The target is a DUF4468 domain-containing protein from Flavobacterium. Its binding site is a face of beta strands with adjoining loops, met by two helices of a 69-residue minibinder.

Target sequence: MKKLLLLLLFPLLGFGQHNFSIIKNNLVWEKVFPGTVMPEEMMKQIKLTGKCQFADFNYNVVDFCINYTSDDLKNFGYRVSPYFLSEGGQCTGMVEFKEGRYKVTIFKLDYYDPDDIMLVLPVNGEILKDGQVRDRDAYERALSYFDQYFTYLFEKIVARDGW

Starting binder sequence: SESEQELVEFMLRKRVELAVKEFEGTPEELTEIILGLAESYERMFGIKFSQEFLDELVKEGLELFEEKQ

Predicted complex (target, then binder):
């Protein structure tokens, strides 16, 4: 009974919403989180992920770039990702702060070319065509994996700050 | 790509708007901050902004600052 109910809930939570929109022909992820977090603590927690290329705090905004791996995406229940994501990549964004909430915007999503990991390429080129997500289930699933991973990552930062 | 450059420019404008909201100081200080943010974005994204874009960015930021006053 409980196992069947959990299985029914997971697919619905993972596939109905991914918090991506298309702005100027680019994928942009944006989500508002409840919680009061000092910007310096957010920056510190981003750096503590061990995946941070940079994190800077200026004028009530934290700018960041973090790496992700294929395993980060697979942890949310799917065994196969598109080939272009097999070596992971990086994402760049910012965190805005208001009383009782913070907003994370990831506006640059890149992958490391599996055939030449020195090349950093935009995910847009693989997923978008003519300003729209290509009509393939694998691409909507990839956006759902990113959404679940980013949501987990930035929720976990608040939990750590709660001491 | 051209689309990626346009997105970065769009997001830098948003970043400048956020900086202006919190800024207290002189127009000269704000100009240096805006150009510093632009330089930081060039470094982060491996791109170069045109002088025309930088001039517009500073002008827009200073206009927002004046409206806030």
């Amino acid at each position: 009974m409980k196992k069947l109910l959990l299985l029914l809930l997971f697919p619905l939570l993972g596939f109905g919403q991914h918090n991506f929109s298309i702005i100027k022909n680019n994928l942009v992820w944006e989500k508002v989180f409840p919680g009061t977090v000092m910007p310096e603590e957010m920056m510190k927690q981003i750096k503590l992920t061990g995946k941070c290329q940079f994190a800077d705090f200026n004028y009530n905004v934290v700018d960041f770039c973090i790496n992700y791996t294929s395993d980060d995406l697979k942890n949310f229940g799917y065994r196969v990702s598109p080939y272009f994501l097999s070596e992971g990549g990086q994402c760049t964004g910012m965190v805005e702060f208001k009383e009782g909430r913070y907003k994370v915007t990831i506006f640059k999503l890149d992958y490391y070319d599996p055939d030449d990991i020195m090349l950093v390429l935009p995910v847009n080129g693989e997923i978008l065509k003519d300003g729209q997500v290509r009509d393939r289930d694998a691409y909507e699933r990839a956006l759902s994996y990113f959404d679940q991973y980013f949501t987990y990552l930035f929720e976990k930062i608040v939990a750590r700050d709660g001491w | 790509s051209e689309s990626e450059q346009e997105l970065v420019e769009f997001m830098l404008r948003k970043r400048v708007e956020l900086a202006v909201k919190e800024f207290e100081g002189t127009p000269e200080e704000l100009t240096e901050i805006i150009l510093g943010l632009a330089e930081s974005y060039e470094r982060m994204f491996g791109i170069k902004f045109s002088q025309e874009f930088l001039d517009e960015l500073v002008k827009e930021g200073l206009e927002l600052f004046e409206e806030k006053q």

The site offers hydrophobic side chains such as Phe54, Val61, Met94 and Phe107, the acids Asp56, Asp63 and Glu96, and loops bearing Lys24 and Tyr59. All structures and binding changes here are computed predictions, not experimental observations. Each round mutates the parent, meaning the best design so far, and is compared with it.

What happens when M44V shortens the binder's Met44, which rests on target Phe54? Computed binding is about the same, and the parent stays. Valine still reaches Phe54, so this contact does not seem to need methionine's length.

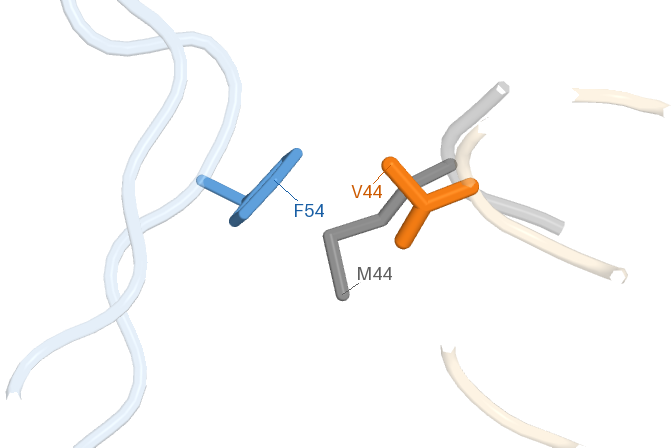
M44V beside target Phe54, with the old side chain gray, the new one orange and target residues blue. Dashes in these pictures mark polar contacts in a single prediction; the text counts only contacts that most of the models share.

Binder Arg15 forms a salt bridge with target Asp63, hydrogen-bonds to the Asn58 backbone and touches Val61. How does R15Y fare? It is roughly level by the score and is not kept. Tyrosine hydrogen-bonds to Asp63 and lies against target Val61 and Met94, which may offset the lost salt bridge in this parent.

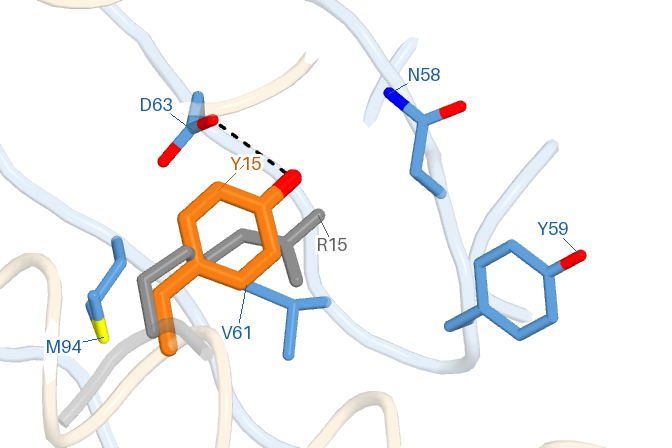
R15Y among target Asn58, Tyr59, Val61, Asp63 and Met94.

Binder Tyr41 also hydrogen-bonds to target Asp63, so what does Y41A do? Predicted binding hardly moves, and the parent keeps its tyrosine. Alanine makes no lasting contact with the target, suggesting that this hydrogen bond adds little here.

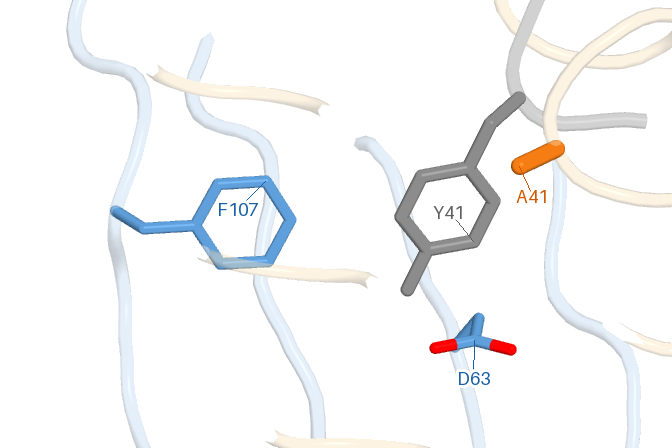
Y41A near target Asp63 and Phe107.

What follows from pairing F10Y with M11D, where binder Phe10 touches target Ile23 and Lys24, and binder Met11 touches target Phe107? Computed binding goes down sharply, and the variant cannot be placed reliably on the target. Burying an aspartate against an aromatic ring is a plausible cause, though neither mutation is tested alone.

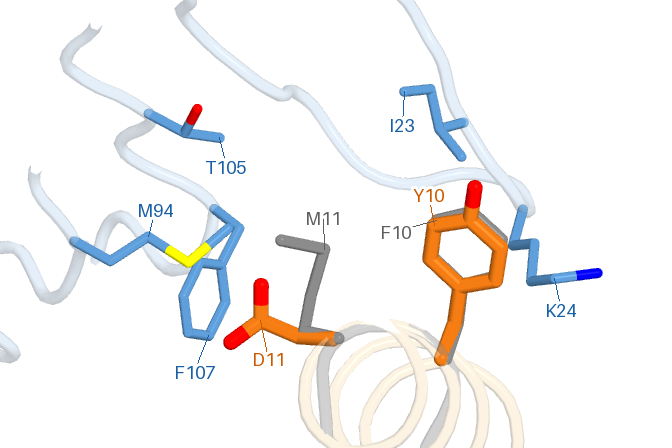
F10Y and M11D laid onto the parent's pose, near target Ile23, Lys24, Met94 and Phe107.

Binder Ile33 leans on target Tyr59, while binder Ser40 has no regular partner. What do I33V and S40R do together? The variant is a far better predicted binder and becomes the parent. Val33 still meets Tyr59, now joined by binder Phe23, and Arg40 forms salt bridges with target Asp56 and Asp63. A long, positive side chain reaching two acids is the likeliest explanation, but the gain belongs to the pair of mutations.

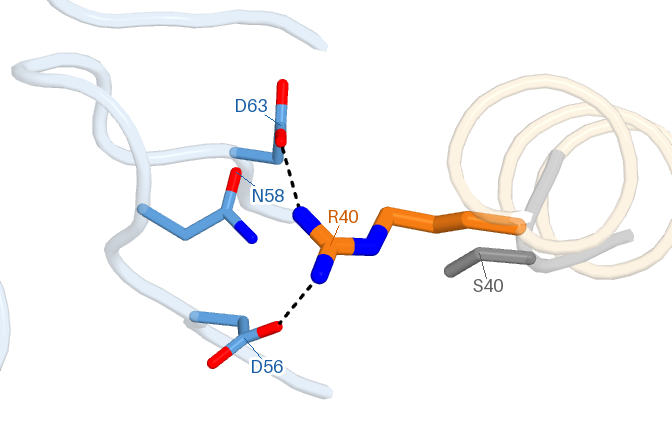
S40R with target Asp56, Asn58 and Asp63.

What does A19R do to the spot where the binder's small Ala19 meets target Tyr59? It is expected to hurt badly. Arginine still touches Tyr59, but binder Leu18 loses target Val61, and binder Leu7 loses target Ile23 and Val28. The extra bulk may shift the first helix out of position.

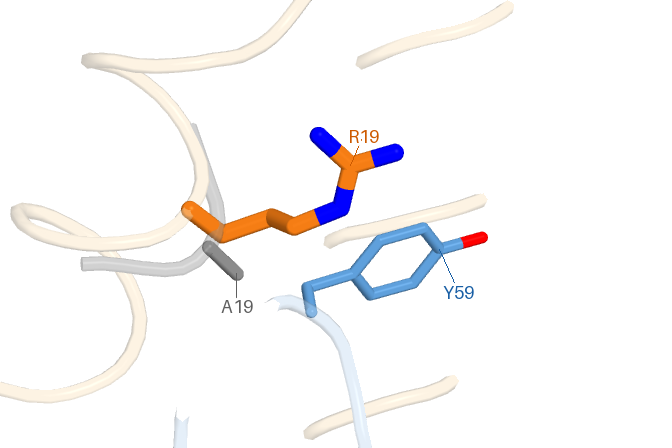
A19R beside target Tyr59.

How about F10D with A19L, replacing the binder ring that lies on target Ile23 and Lys24 and the alanine next to target Tyr59? This variant is far inferior by the score. Asp10 forms a salt bridge with Lys24 but gives up Ile23, while Leu19 stays on Tyr59. Lost hydrophobic contact, crowding at position 19, or both could be responsible.

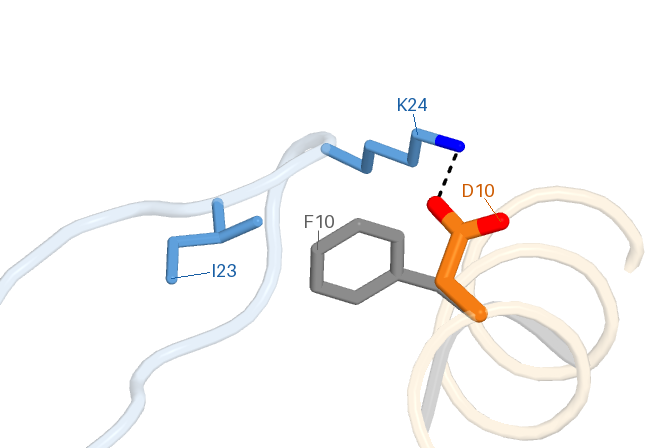
F10D with target Ile23 and Lys24.

Binder Val33 also sits against target Tyr59. What if V33Y puts a ring there? The result is a poorer predicted binder. The two tyrosines touch, but binder Arg40 loses its salt bridge to target Asp63, and binder Leu18 leaves target Met94. Making room for the ring probably disturbs the fit elsewhere.

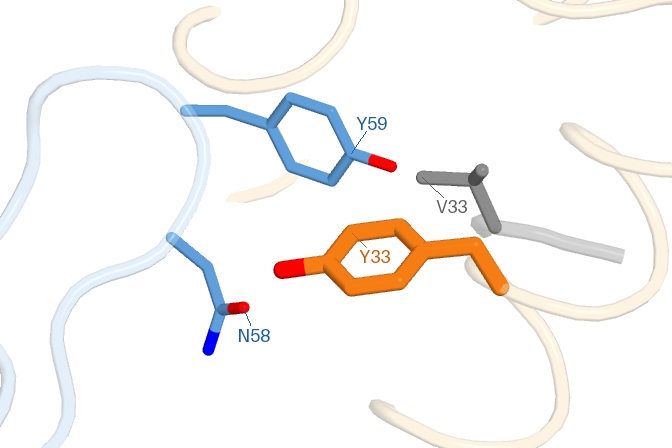
V33Y near target Asn58 and Tyr59.

Binder Leu7 contacts target Ile23, Asn26, Val28 and Phe107. Does moving its branch point with L7I matter? Computed binding goes up, and the mutation is carried forward. Ile7 touches target Ile23, Lys24 and Asn26, and binder Glu4 settles against target Lys108, although binder Arg40 loses its salt bridge to target Asp56. Isoleucine's shape may suit this edge of the site, but the contacts alone do not explain the gain.

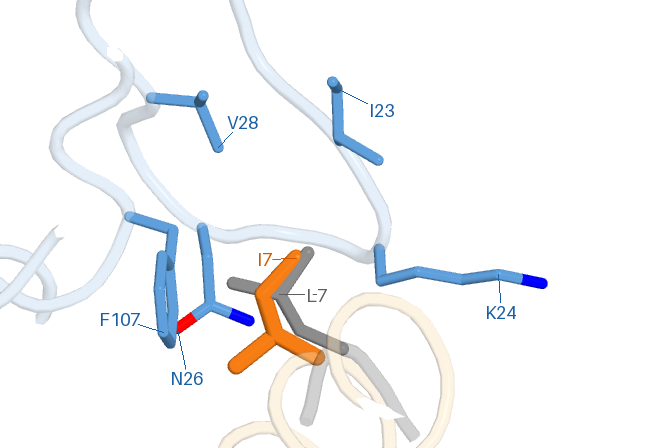
L7I among target Ile23, Lys24, Asn26, Val28 and Phe107.

What happens when V33D places an acid where binder Val33 meets target Tyr59? The variant is expected to be a weaker binder. Asp33 keeps the contact and adds a hydrogen bond to Tyr59, which probably does not repay the cost of stripping water from a charged group.

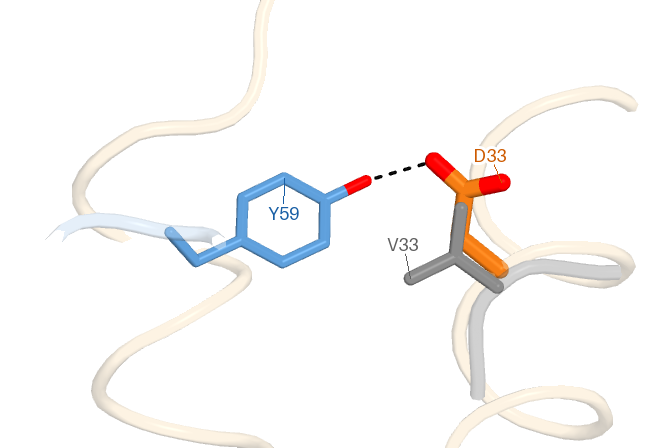
V33D beside target Tyr59.

Binder Glu6 only grazes target Lys24, while binder Ile7 nestles against target Ile23, Lys24 and Asn26. How do E6L and I7K fare together? Predicted binding falls steeply, and no dependable bound arrangement emerges. Lysine would bring a positive charge into a partly hydrophobic spot beside Lys24, a likely penalty, though E6L may contribute too.

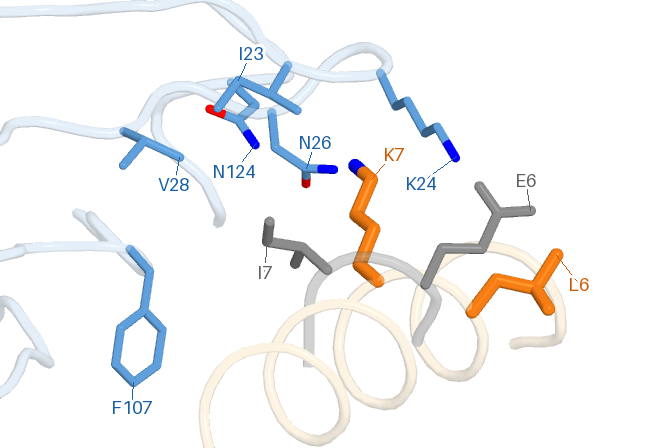
E6L and I7K near target Ile23, Lys24, Asn26, Val28 and Phe107.

In the current parent, binder Arg40 forms a salt bridge with target Asp63. What does the neutral replacement R40Q do? It is inferior by the score. Glutamine hydrogen-bonds to Asp63, and binder Arg15 loses a hydrogen bond to target Asn58. This single change supports the idea that arginine, probably through its charge, contributes at position 40.

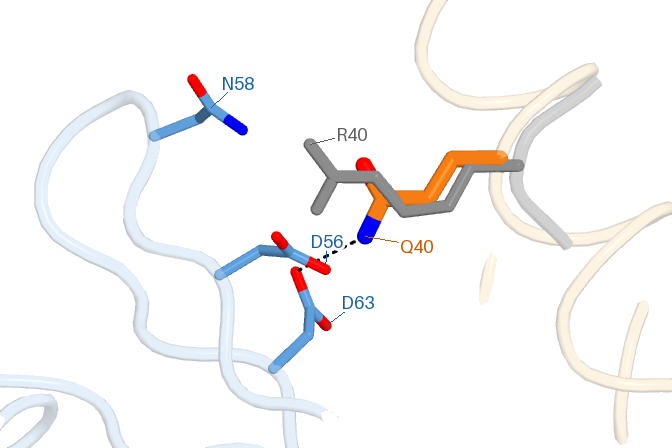
R40Q with target Asp56, Asn58 and Asp63.

Binder Phe45 lies against target Thr92, Phe107 and Lys108. What comes of adding a hydroxyl with F45Y? Computed binding goes down by a wide margin. Tyr45 touches target Phe54 and Thr92, leaving Phe107 and Lys108, and binder Ser3 and Ile7 lose contacts around the target's Lys24 loop. The longer side chain may not fit where phenylalanine does.

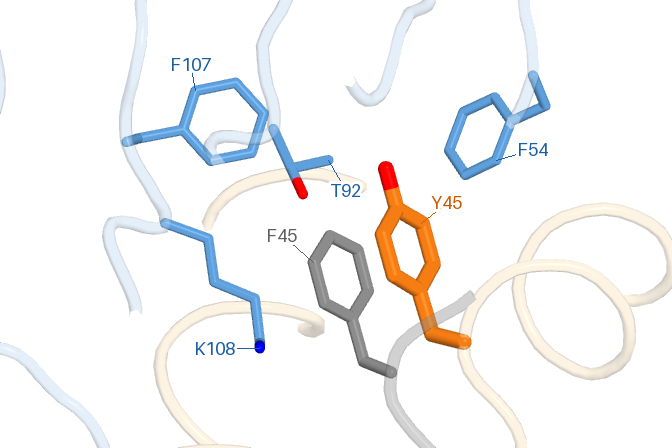
F45Y among target Phe54, Thr92, Phe107 and Lys108.

And if F45T takes that same ring away from target Thr92, Phe107 and Lys108? The variant is far superior by the score and becomes the parent. Thr45 touches only Lys108, but binder Val8 now reaches target Phe107, binder Ile7 reaches target Val28, and binder Arg40 reaches target Phe54. Although a few other contacts go, a smaller residue seems to let the helices seat better. Since threonine also carries a hydroxyl, tyrosine's trouble is more likely size than polarity.

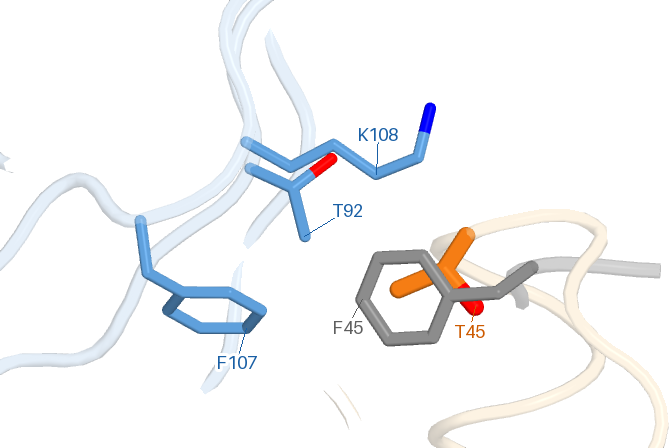
F45T with target Thr92, Phe107 and Lys108.

What does R15Y do in this parent, where binder Arg15 hydrogen-bonds to target Asn58, pairs with Asp63 and lies along Val61 and Met94? This time it gives a much poorer predicted binder. Tyrosine makes the same contacts as before, with Val61, Asp63 and Met94, and lacks the salt bridge and the bonds to Asn58. Arginine now seems more fully engaged, leaving more to lose. A mutation that is neutral in one parent can be costly in another.

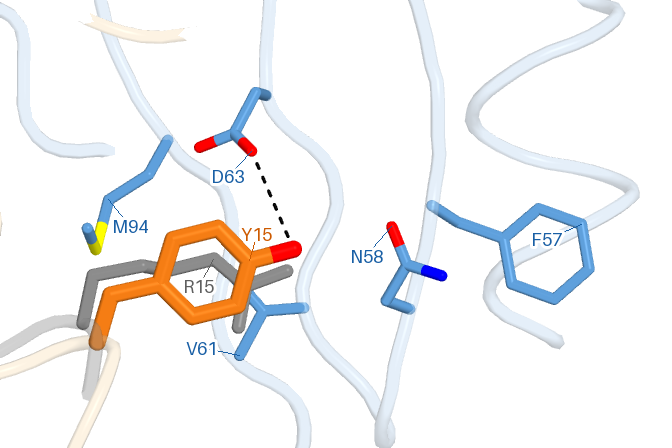
R15Y among target Phe57, Asn58, Val61, Asp63 and Met94.

Binder Leu18 touches target Val61 and Glu96, and binder Glu22 touches target Tyr59 and Asn60. What is the effect of two new rings, L18Y and E22F? Together they are expected to hurt. Phe22 keeps the same neighbors, Tyr18 trades Glu96 for Asn60, and binder Lys14 loses its salt bridge to Glu96. That loss may matter, but neither mutation can be singled out.

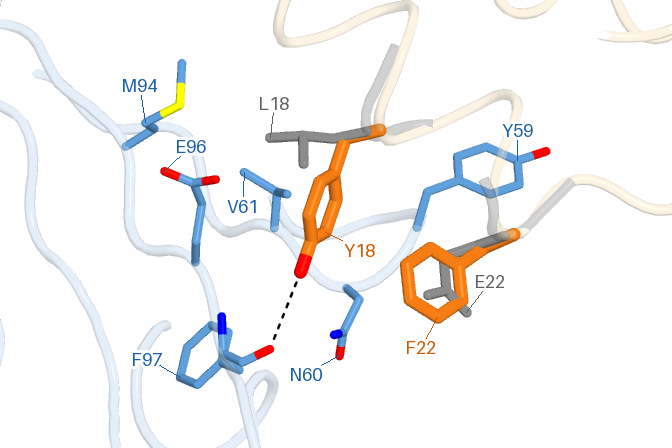
L18Y and E22F near target Tyr59, Asn60, Val61 and Glu96.

Binder Arg43 rests on target Phe54, so how does the aromatic replacement R43Y compare? Computed binding is essentially unchanged, and the parent stays. Tyrosine also rests on Phe54, suggesting that either side chain supplies enough surface there.

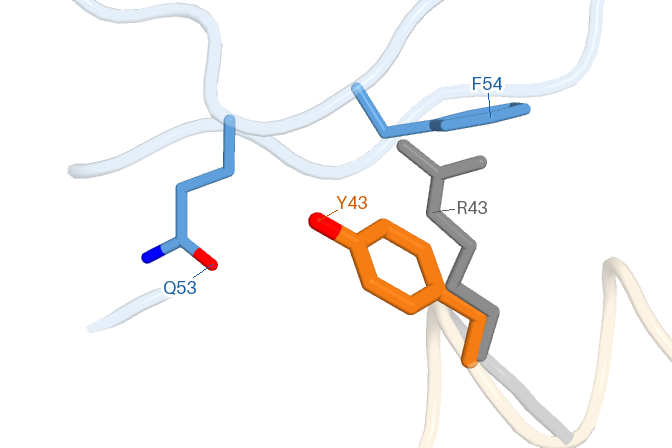
R43Y beside target Gln53 and Phe54.

The best design overall carries L7I, I33V, S40R and F45T. Its interface is modelled with confidence, and it is expected to be a much stronger binder than the starting design.

Final binder sequence: SESEQEIVEFMLRKRVELAVKEFEGTPEELTEVILGLAERYERMTGIKFSQEFLDELVKEGLELFEEKQ

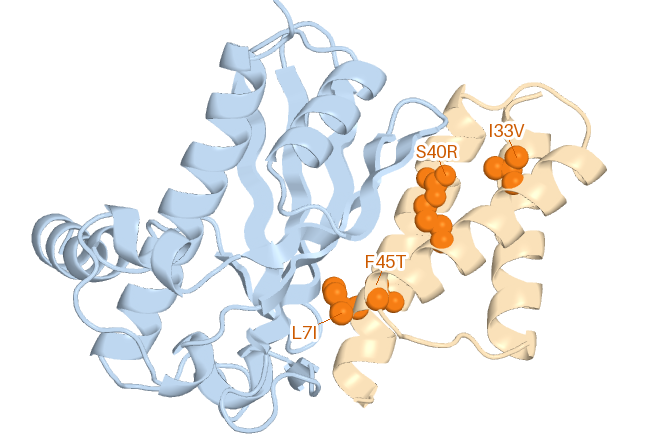
The final complex, with the target pale blue, the binder pale orange and the side chains that differ from the start as orange spheres.

Against this target, the predictions favor positive charge facing the acids: binder Arg15 and Arg40 converge on target Asp63, with Arg40 also reaching target Asp56. Along the binder's first helix they favor hydrophobic side chains, with isoleucine preferred to leucine at position 7. Binder Phe10, Met11 and Leu18 look worth keeping, though each is changed only alongside another mutation. Around target Tyr59, compact nonpolar residues do best, namely binder Ala19 and Val33, and at binder position 45 the small threonine is strongly preferred to either ring tried. Binder positions 41, 43 and 44 each tolerate the one replacement tested.

The predictions argue against bulk at binder positions 19, 33 and 45, an acid at 33, and giving up either central arginine in the final interface. They also suggest keeping charges out of positions 7, 10 and 11, where the binder meets the target's hydrophobic surface.